A minibinder for a Streptomyces START domain protein

The surface this binder covers combines a largely hydrophobic helical stretch, its neighbouring loops and the exposed edge of a beta sheet. It belongs to the coenzyme Q-binding protein COQ10 START domain-containing protein of Streptomyces hundungensis. All structures and binding outcomes here are computational estimates, and none has been measured.

Target sequence: MARRLSSVELDFAESAPVRLTFTTRLAAAPGPVYRALAEEVADTPLWFPSVAAARPLDGGAGREVSLRGGVFFRETIMARDPGARYAYRIDETNAPCVKALLEDWRLRPASSGTAVRWTMAGEGPALFRLAMRAAGPGIGHSFKGAMRKLDRHLAGTRTP

Starting binder, 74 residues: DDDDADDEIAALLALLVKLFEAFGGEVDPAAVAEAIDALRNGEPPPPFYIDYYDDDDDEVRLLFDEELRRRRRR

Computed backbone of the complex, before any changes:
């Protein structure tokens, strides 16, 4: 059943009672990584296997995302800093037991490529906290796989 | 009561199935056991913050490390 979540602000990325952060490096530069995340939203399923479908809403001020398994999110974009940050709050979902959720992507240029940090910040009852704690390693594995696929996706070029 | 705890354990397992369907991969078996024990004993977990960084890439870890140092300071 779809539910409205609490309307949190960007500082929830640092203040949420549940926070999972995942970091890795991509060979691609920060600009292309940012554009894939923030602008090429409909292409997300090509590199993020957990995502079954994604589309921008309201000229990019929002998103709608469906995950494998049937969970969906309707989101408001909270930060759009090219090459540096893309963050969104989940406003509506059919995911059970969650009261608030925000995802925060941070990008930093590294000596080669891009350092990426993805934060899932949330609030919910004990069941939500226990489930997220138990699922963290699996989510992290999925993140690293998605980032490798994104890097391959961005490296792909037509043969001249 | 065992019936109440069993209902909560079933709810936890149902949530984990949804997360597995979405993300794949494995759940941490020790964390599942801790969660089940917490439900049986009526002890909800505290708020938590867990960083999953790439062990093989010190530069990436250090680029974001200022936040980690502040959170780990004693």
């Amino acid at each position: 059943m779809a539910r409205r979540l609490s309307s949190v602000e960007l500082d929830f990325a640092e203040s949420a009672p549940v926070r999972l952060t995942f970091t890795t490096r991509l060979a691609a530069a920060p600009g292309p990584v940012y554009r894939a995340l923030a602008e090429e939203v409909a292409d997300t399923p090509l590199w993020f296997p957990s995502v079954a479908a994604a589309r921008p809403l309201d000229g990019g001020a929002g998103r709608e995302v469906s995950l494998r398994g049937g969970v969906f999110f309707r989101e408001t974009i909270m930060a759009r800093d090219p090459g540096a940050r893309y963050a969104y709050r989940i406003d509506e979902t059919n995911a059970p037991c969650v009261k608030a959720l925000l995802e925060d992507w941070r990008l930093r240029p590294a000596s080669s490529g891009t350092a990426v940090r993805w934060t899932m910040a949330g609030e919910g009852p004990a069941l939500f906290r226990l489930a997220m704690r138990a699922a963290g390693p699996g989510i992290g594995h999925s993140f690293k796989g998605a980032m490798r696929k994104l890097d391959r996706h961005l490296a792909g070029t037509r043969t001249p | 009561d065992d019936d109440d705890a069993d209902d909560e354990i079933a709810a936890l397992l149902a949530l984990l199935v949804k997360l597995f369907e979405a993300f794949g991969g494995e759940v941490d078996p020790a964390a599942v056991a801790e969660a089940i024990d917490a439900l049986r004993n009526g002890e909800p977990p505290p708020p938590f913050y867990i960083d999953y960084y790439d062990d093989d890439d010190d530069e990436v870890r250090l680029l974001f490390d200022e936040e980690l140092r502040r959170r780990r300071r004693r």

At the outset, the binder's first two helices rest against the target's helical stretch around Leu130 and Ala131. Its first strand pairs with the target's sheet from Pro17 to Thr23, and its second lies near the target's Arg25. Each trial makes replacements in the current lead, initially this starting design, and is compared with it.

How does Y49E alter the way the binder recognises the target? Predicted recognition is essentially unchanged. In the binder's first strand, Tyr49 lies against the target's Arg19 and Thr21. Glutamate forms a salt bridge with Arg19 but loses Thr21, and a backbone hydrogen bond to the target's Gly138 disappears elsewhere. The gain and losses may cancel, and the starting design stays.

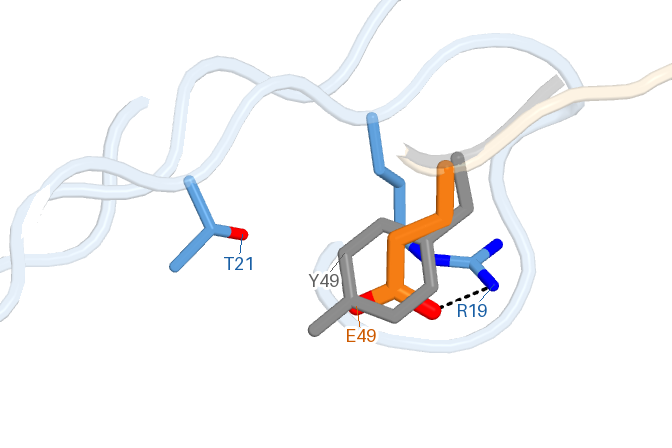
Y49E beside the target's Arg19 and Thr21, with the old side chain gray, the new one orange and target residues blue. These views use one predicted model apiece and draw its polar contacts as dashes; the text follows the consensus of the predictions, so the two can differ.

Does L12Y+D28V damage the interface? Yes, predicted binding suffers. In the binder's first helix, Tyr12 keeps leucine's contacts with the target's Leu130 and Ala131 and adds Leu127. In the following loop, Val28 touches the target's Pro137 but lacks the backbone hydrogen bond that Asp28 makes to the target's Ala134. That loss may outweigh the extra packing, though either replacement could be responsible. Neither is kept.

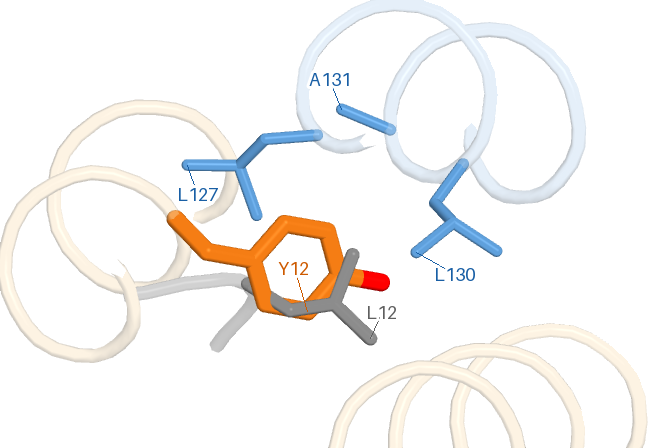
L12Y with the target's Leu127, Leu130 and Ala131.

True or false: compared with the current lead, F48V changes binding very little. False; predicted binding improves. This first-strand residue keeps its backbone hydrogen bonds to the target's Pro17 and Arg19. Valine still meets the target's Val18, Arg129 and Arg133, while giving up phenylalanine's reach to Leu20 and Met132. Elsewhere, the binder gains hydrogen bonds to the target's Arg68 and Thr24. A compact, strand-favouring side chain may let it settle better between sheet and helix. This becomes the current lead.

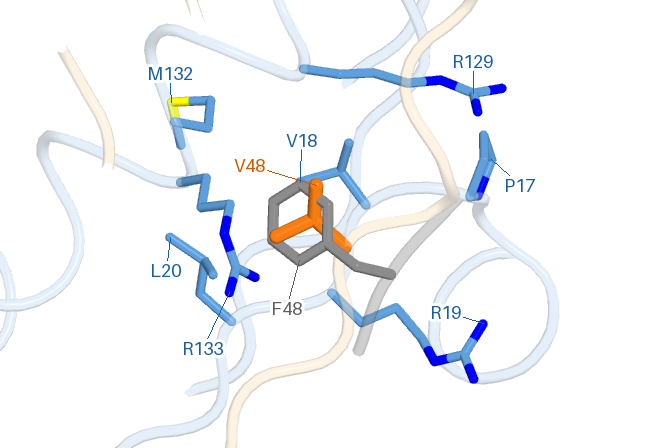
F48V among the target's Pro17 to Leu20, Arg129, Met132 and Arg133.

What happens to binding with E8R+Y53L? Very little, according to the prediction. The binder's helix position 8 only grazes the target's Leu127, and strand position 53 only grazes its Thr23, both before and after. Such marginal contacts may explain the tolerance, although the new hydrogen bonds to the target's Arg68 and Thr24 vanish. The current lead stays.

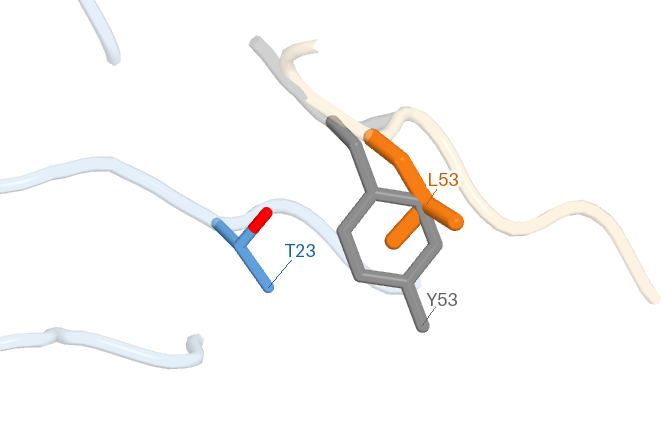
Y53L near the target's Thr23.

Would F23W+P46H make this binder worse or better? Worse, as modelled. Phe23, in the binder's first helix, sits against the target's Ser50, Ile139 and Ser142, and the larger tryptophan also reaches Trp118 and Met120. Loop position 46 remains barely in contact with the target's Arg129. However, the binder's Ala22 and Pro45 lose backbone hydrogen bonds to the target's Ser50 and Arg129, respectively. Added bulk or a looser loop could be the cause, and the pair is dropped.

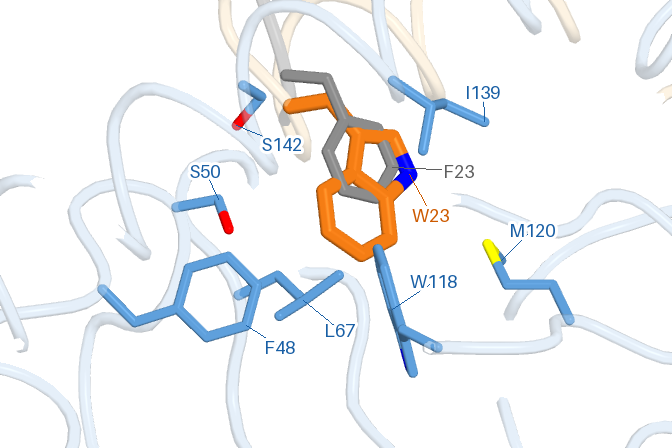
F23W among target residues including Ser50, Trp118, Met120, Ile139 and Ser142.

In which direction does P46I+D57N shift affinity? Downward; predicted affinity drops. The binder's Ile46 gains a backbone hydrogen bond to the target's Arg129, but its neighbour Pro45 loses its own, along with contact to the target's Leu130. Neutral Asn57 cannot keep the salt bridge between the binder's loop residue Asp57 and the target's Arg25, and the binder's Glu59 loses its bridge too. Either disturbance may matter, and neither replacement is kept.

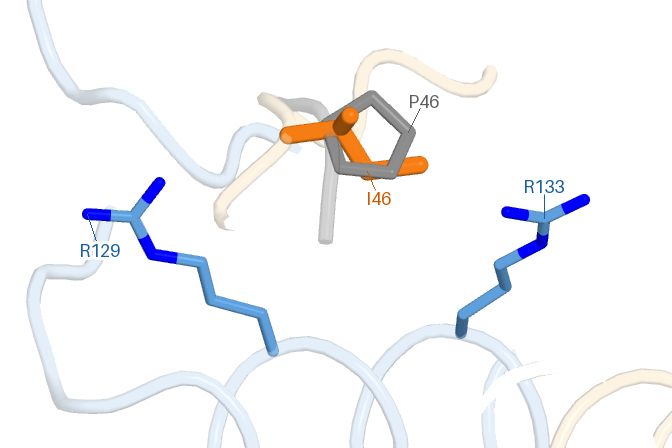
P46I beside the target's Arg129 and Arg133.

How does A22T+V27P affect recognition of the target? Predicted recognition improves. Near the end of the binder's first helix, Thr22 keeps alanine's backbone hydrogen bond to the target's Ser50 and its contact with Leu67, loses the bond to Arg68 and adds packing against Phe73. The binder's Val27 only brushes the target's Ala134 and Ala135, and Pro27 has no consistent contact. Threonine may fill space while proline stiffens the loop, but their contributions cannot be separated. Both enter the current lead.

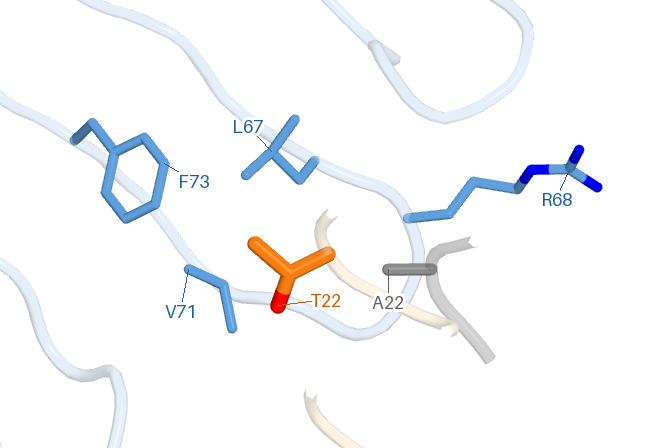
A22T with the target's Leu67, Arg68, Val71 and Phe73.

Is L39Q+F64D harmful to the interface? Yes, predicted binding suffers greatly. In the binder's second helix, Gln39 still touches the target's Leu130, as leucine does. On the second strand, Phe64 lies across the target's Thr23, Arg106, Arg108 and Ala115 to Arg117, whereas Asp64 finds no stable partner. Both salt bridges to the target's Arg25 also go. Exchanging a broad ring for a small charge plausibly dislodges this strand, though the polar glutamine may contribute. The pair is dropped.

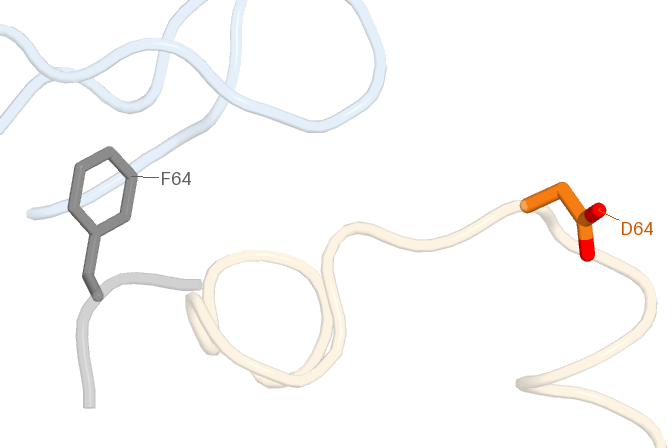
F64D, with the old binder laid onto the new pose and no target residue close enough to draw.

True or false: E26P+D51S leaves binding much as it is. False; computed binding improves. The binder's loop position 26 stays at the fringe of the target's Gly138, and strand position 51 at the fringe of its Thr21. Nearby, however, the binder's Pro27 now rests on the target's Ala134, and its Asp28 forms a backbone hydrogen bond to that alanine. A second proline may shape the loop favourably, though removing negative charges could also help. Both replacements join the current lead.

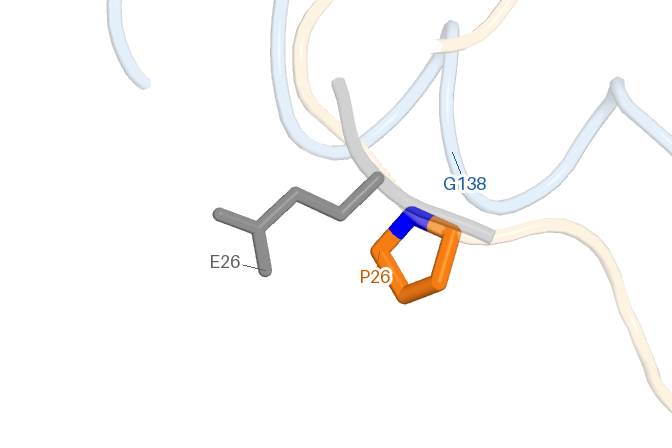
E26P near the target's Gly138.

What does Y49L do to binding? Nothing much; it is predicted to stay about the same. The binder's Tyr49 now touches the target's Pro17 and Arg19, and leucine keeps only Arg19. Together with the glutamate result, this suggests the aromatic ring is dispensable. The current lead retains tyrosine.

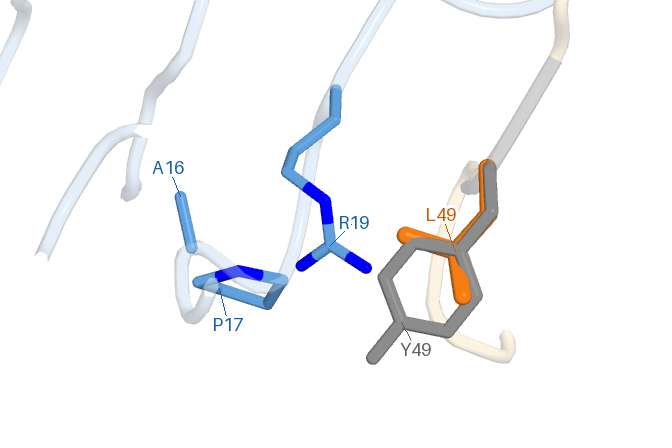
Y49L with the target's Ala16, Pro17 and Arg19.

Would A38T+Y49L make the binder worse or better? Neither, in the prediction. In the binder's second helix, Thr38 packs against the target's Leu130, which alanine hardly reaches, while Leu49 again keeps the target's Arg19 and loses Pro17. Since Y49L alone is neutral, the added threonine contact seems worth little. The current lead stands.

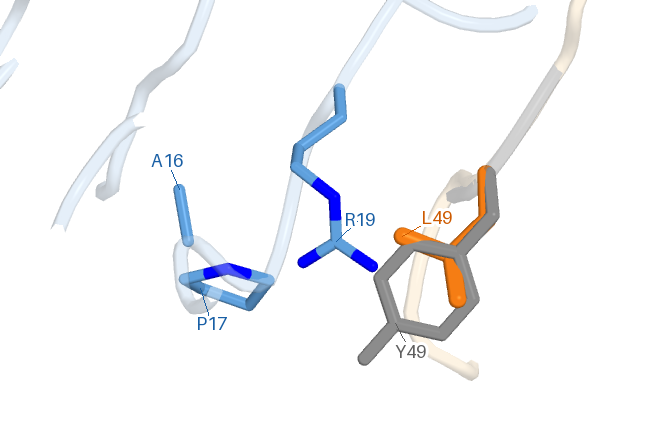
Y49L, here accompanying A38T, beside the target's Ala16, Pro17 and Arg19.

Which way does P46A+E59D move affinity? Downward, as computed. On the binder's second strand, the shorter Asp59 keeps the salt bridge to the target's Arg25 but loses glutamate's packing on Ala110 and Ser111 and its hydrogen bonds to Ser111. The binder's Ala46, like proline, scarcely meets the target's Arg129, yet Pro45 again loses its hydrogen bond to that arginine. Shorter reach and a more flexible loop are both plausible causes. Neither replacement is kept.

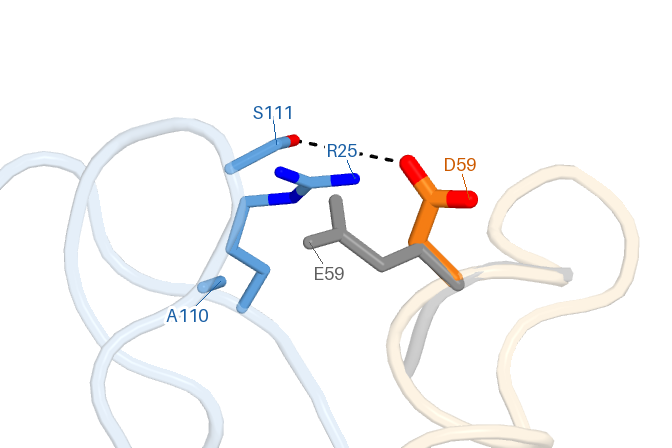
E59D with the target's Arg25, Ala110 and Ser111.

How does T22D+P47F alter recognition? Predicted recognition worsens. The binder's Asp22 still meets the target's Leu67 and hydrogen-bonds to its backbone from Gly69 to Val71, but loses threonine's backbone bond to Ser50. In the binder's loop, Phe47 touches the target's Pro17 as proline does, while Pro45 loses packing on the target's Ala126 and Arg129. Partly burying a charge or disturbing the loop may cost more than the new bonds return. The pair is dropped.

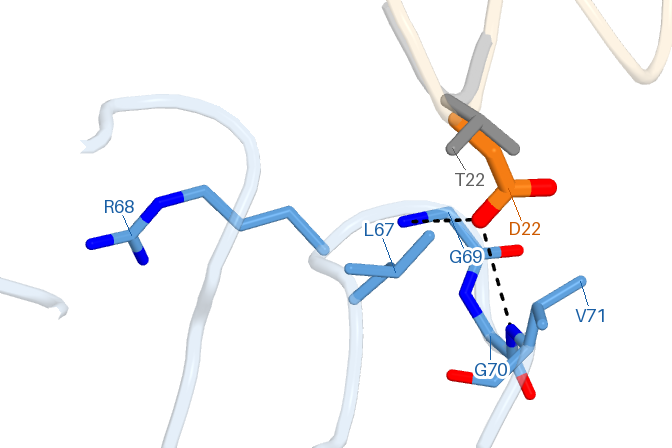
T22D against the target's loop region from Leu67 to Val71.

Does E8T+Y53W damage the interface? Yes, binding is expected to suffer. The binder's position 8 remains marginal to the target's Leu127, and Trp53 lies against the target's Thr23 as Tyr53 now does. Next door, the binder's Asp54 loses its hydrogen bond and packing with the target's Thr24 and its salt bridge with Lys144. The larger ring may displace the strand's end, or threonine may weaken the helix. The current lead stays.

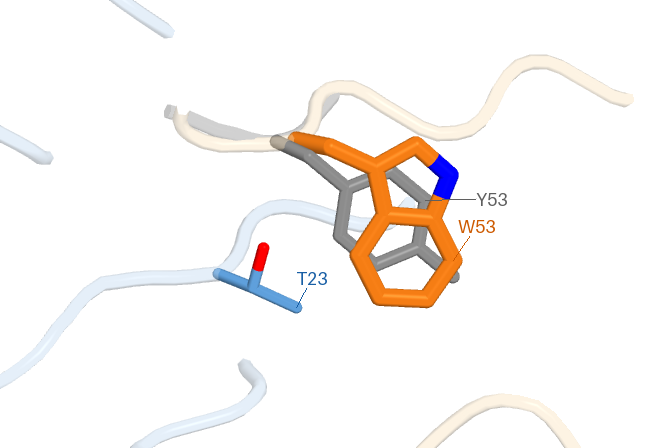
Y53W beside the target's Thr23.

True or false: D54R+F64E changes binding very little. False; predicted binding deteriorates. The binder's Arg54 still touches the target's Lys144, but a like charge replaces aspartate's salt bridge, and contact with the target's Thr24 goes. The binder's Glu64 leaves the sheet patch covered by phenylalanine and pairs with the target's Arg133, while Glu59 loses its bridge to the target's Arg25. Charge repulsion and a shifted second strand may both contribute. Neither replacement is kept.

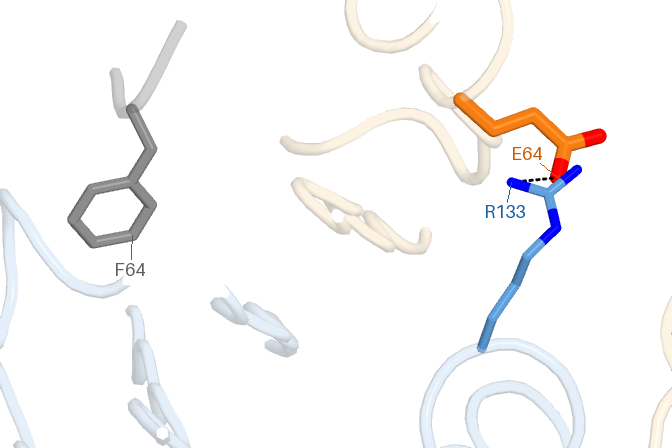
F64E with the target's Arg133, the old binder laid onto the new pose.

What happens to binding with P45V+D54I? It is predicted to improve. The binder's Val45 preserves proline's packing on the target's Ala126, Arg129 and Leu130 and its hydrogen bond to Arg129. Ile54 gives up aspartate's salt bridge but packs against the target's Thr24, Phe143 and Lys144, with backbone hydrogen bonds to Thr23 and Thr24. The binder's salt bridges to the target's Arg25 disappear, and its Asp58 pairs with the target's Arg148. Hydrophobic packing and extended strand pairing plausibly explain the gain, though isoleucine is not tested alone. Both are kept.

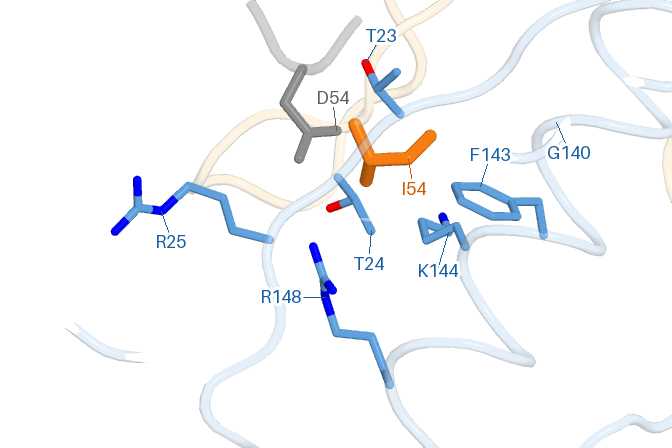
D54I among target residues including Thr23, Thr24, Phe143, Lys144 and Arg148.

The best design overall carries A22T+E26P+V27P+P45V+F48V+D51S+D54I. Its interface is modelled with confidence, and its predicted binding is far better than that of the starting design.

Final sequence: DDDDADDEIAALLALLVKLFETFGGPPDPAAVAEAIDALRNGEPVPPVYISYYIDDDDEVRLLFDEELRRRRRR

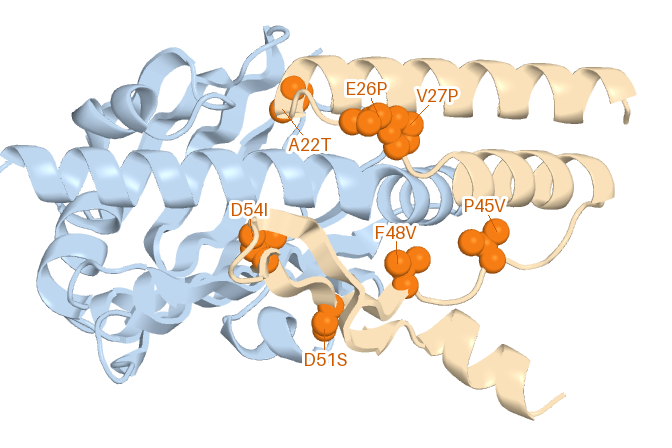
The final complex, with the target pale blue, the binder pale orange and side chains that differ from the start as orange spheres.

For this target, the predictions favour backbone pairing along its Pro17 to Thr24 edge, carried by binder positions 48, 50, 52 and 54. Compact valine suits 48, the only gain traced to a single replacement, and hydrophobic isoleucine appears to suit 54. The target's helical face is covered by nonpolar binder side chains at 12, 15, 16, 19, 23, 39 and 45. Threonine at binder position 22 and prolines at 26 and 27 accompany improvements, while position 49 accepts aromatic, aliphatic or acidic side chains.

The predictions discourage replacing the binder's Pro46 or putting an acid in place of Phe64, although Phe64 no longer packs against the target in the final model. They also lean against larger rings at binder positions 12, 23, 47 and 53, aspartate at 22 and arginine at 54. All these cautions come from paired replacements, so each is tentative. Overall, the models favour snug packing and preserved backbone hydrogen bonds over added bulk or any one salt bridge.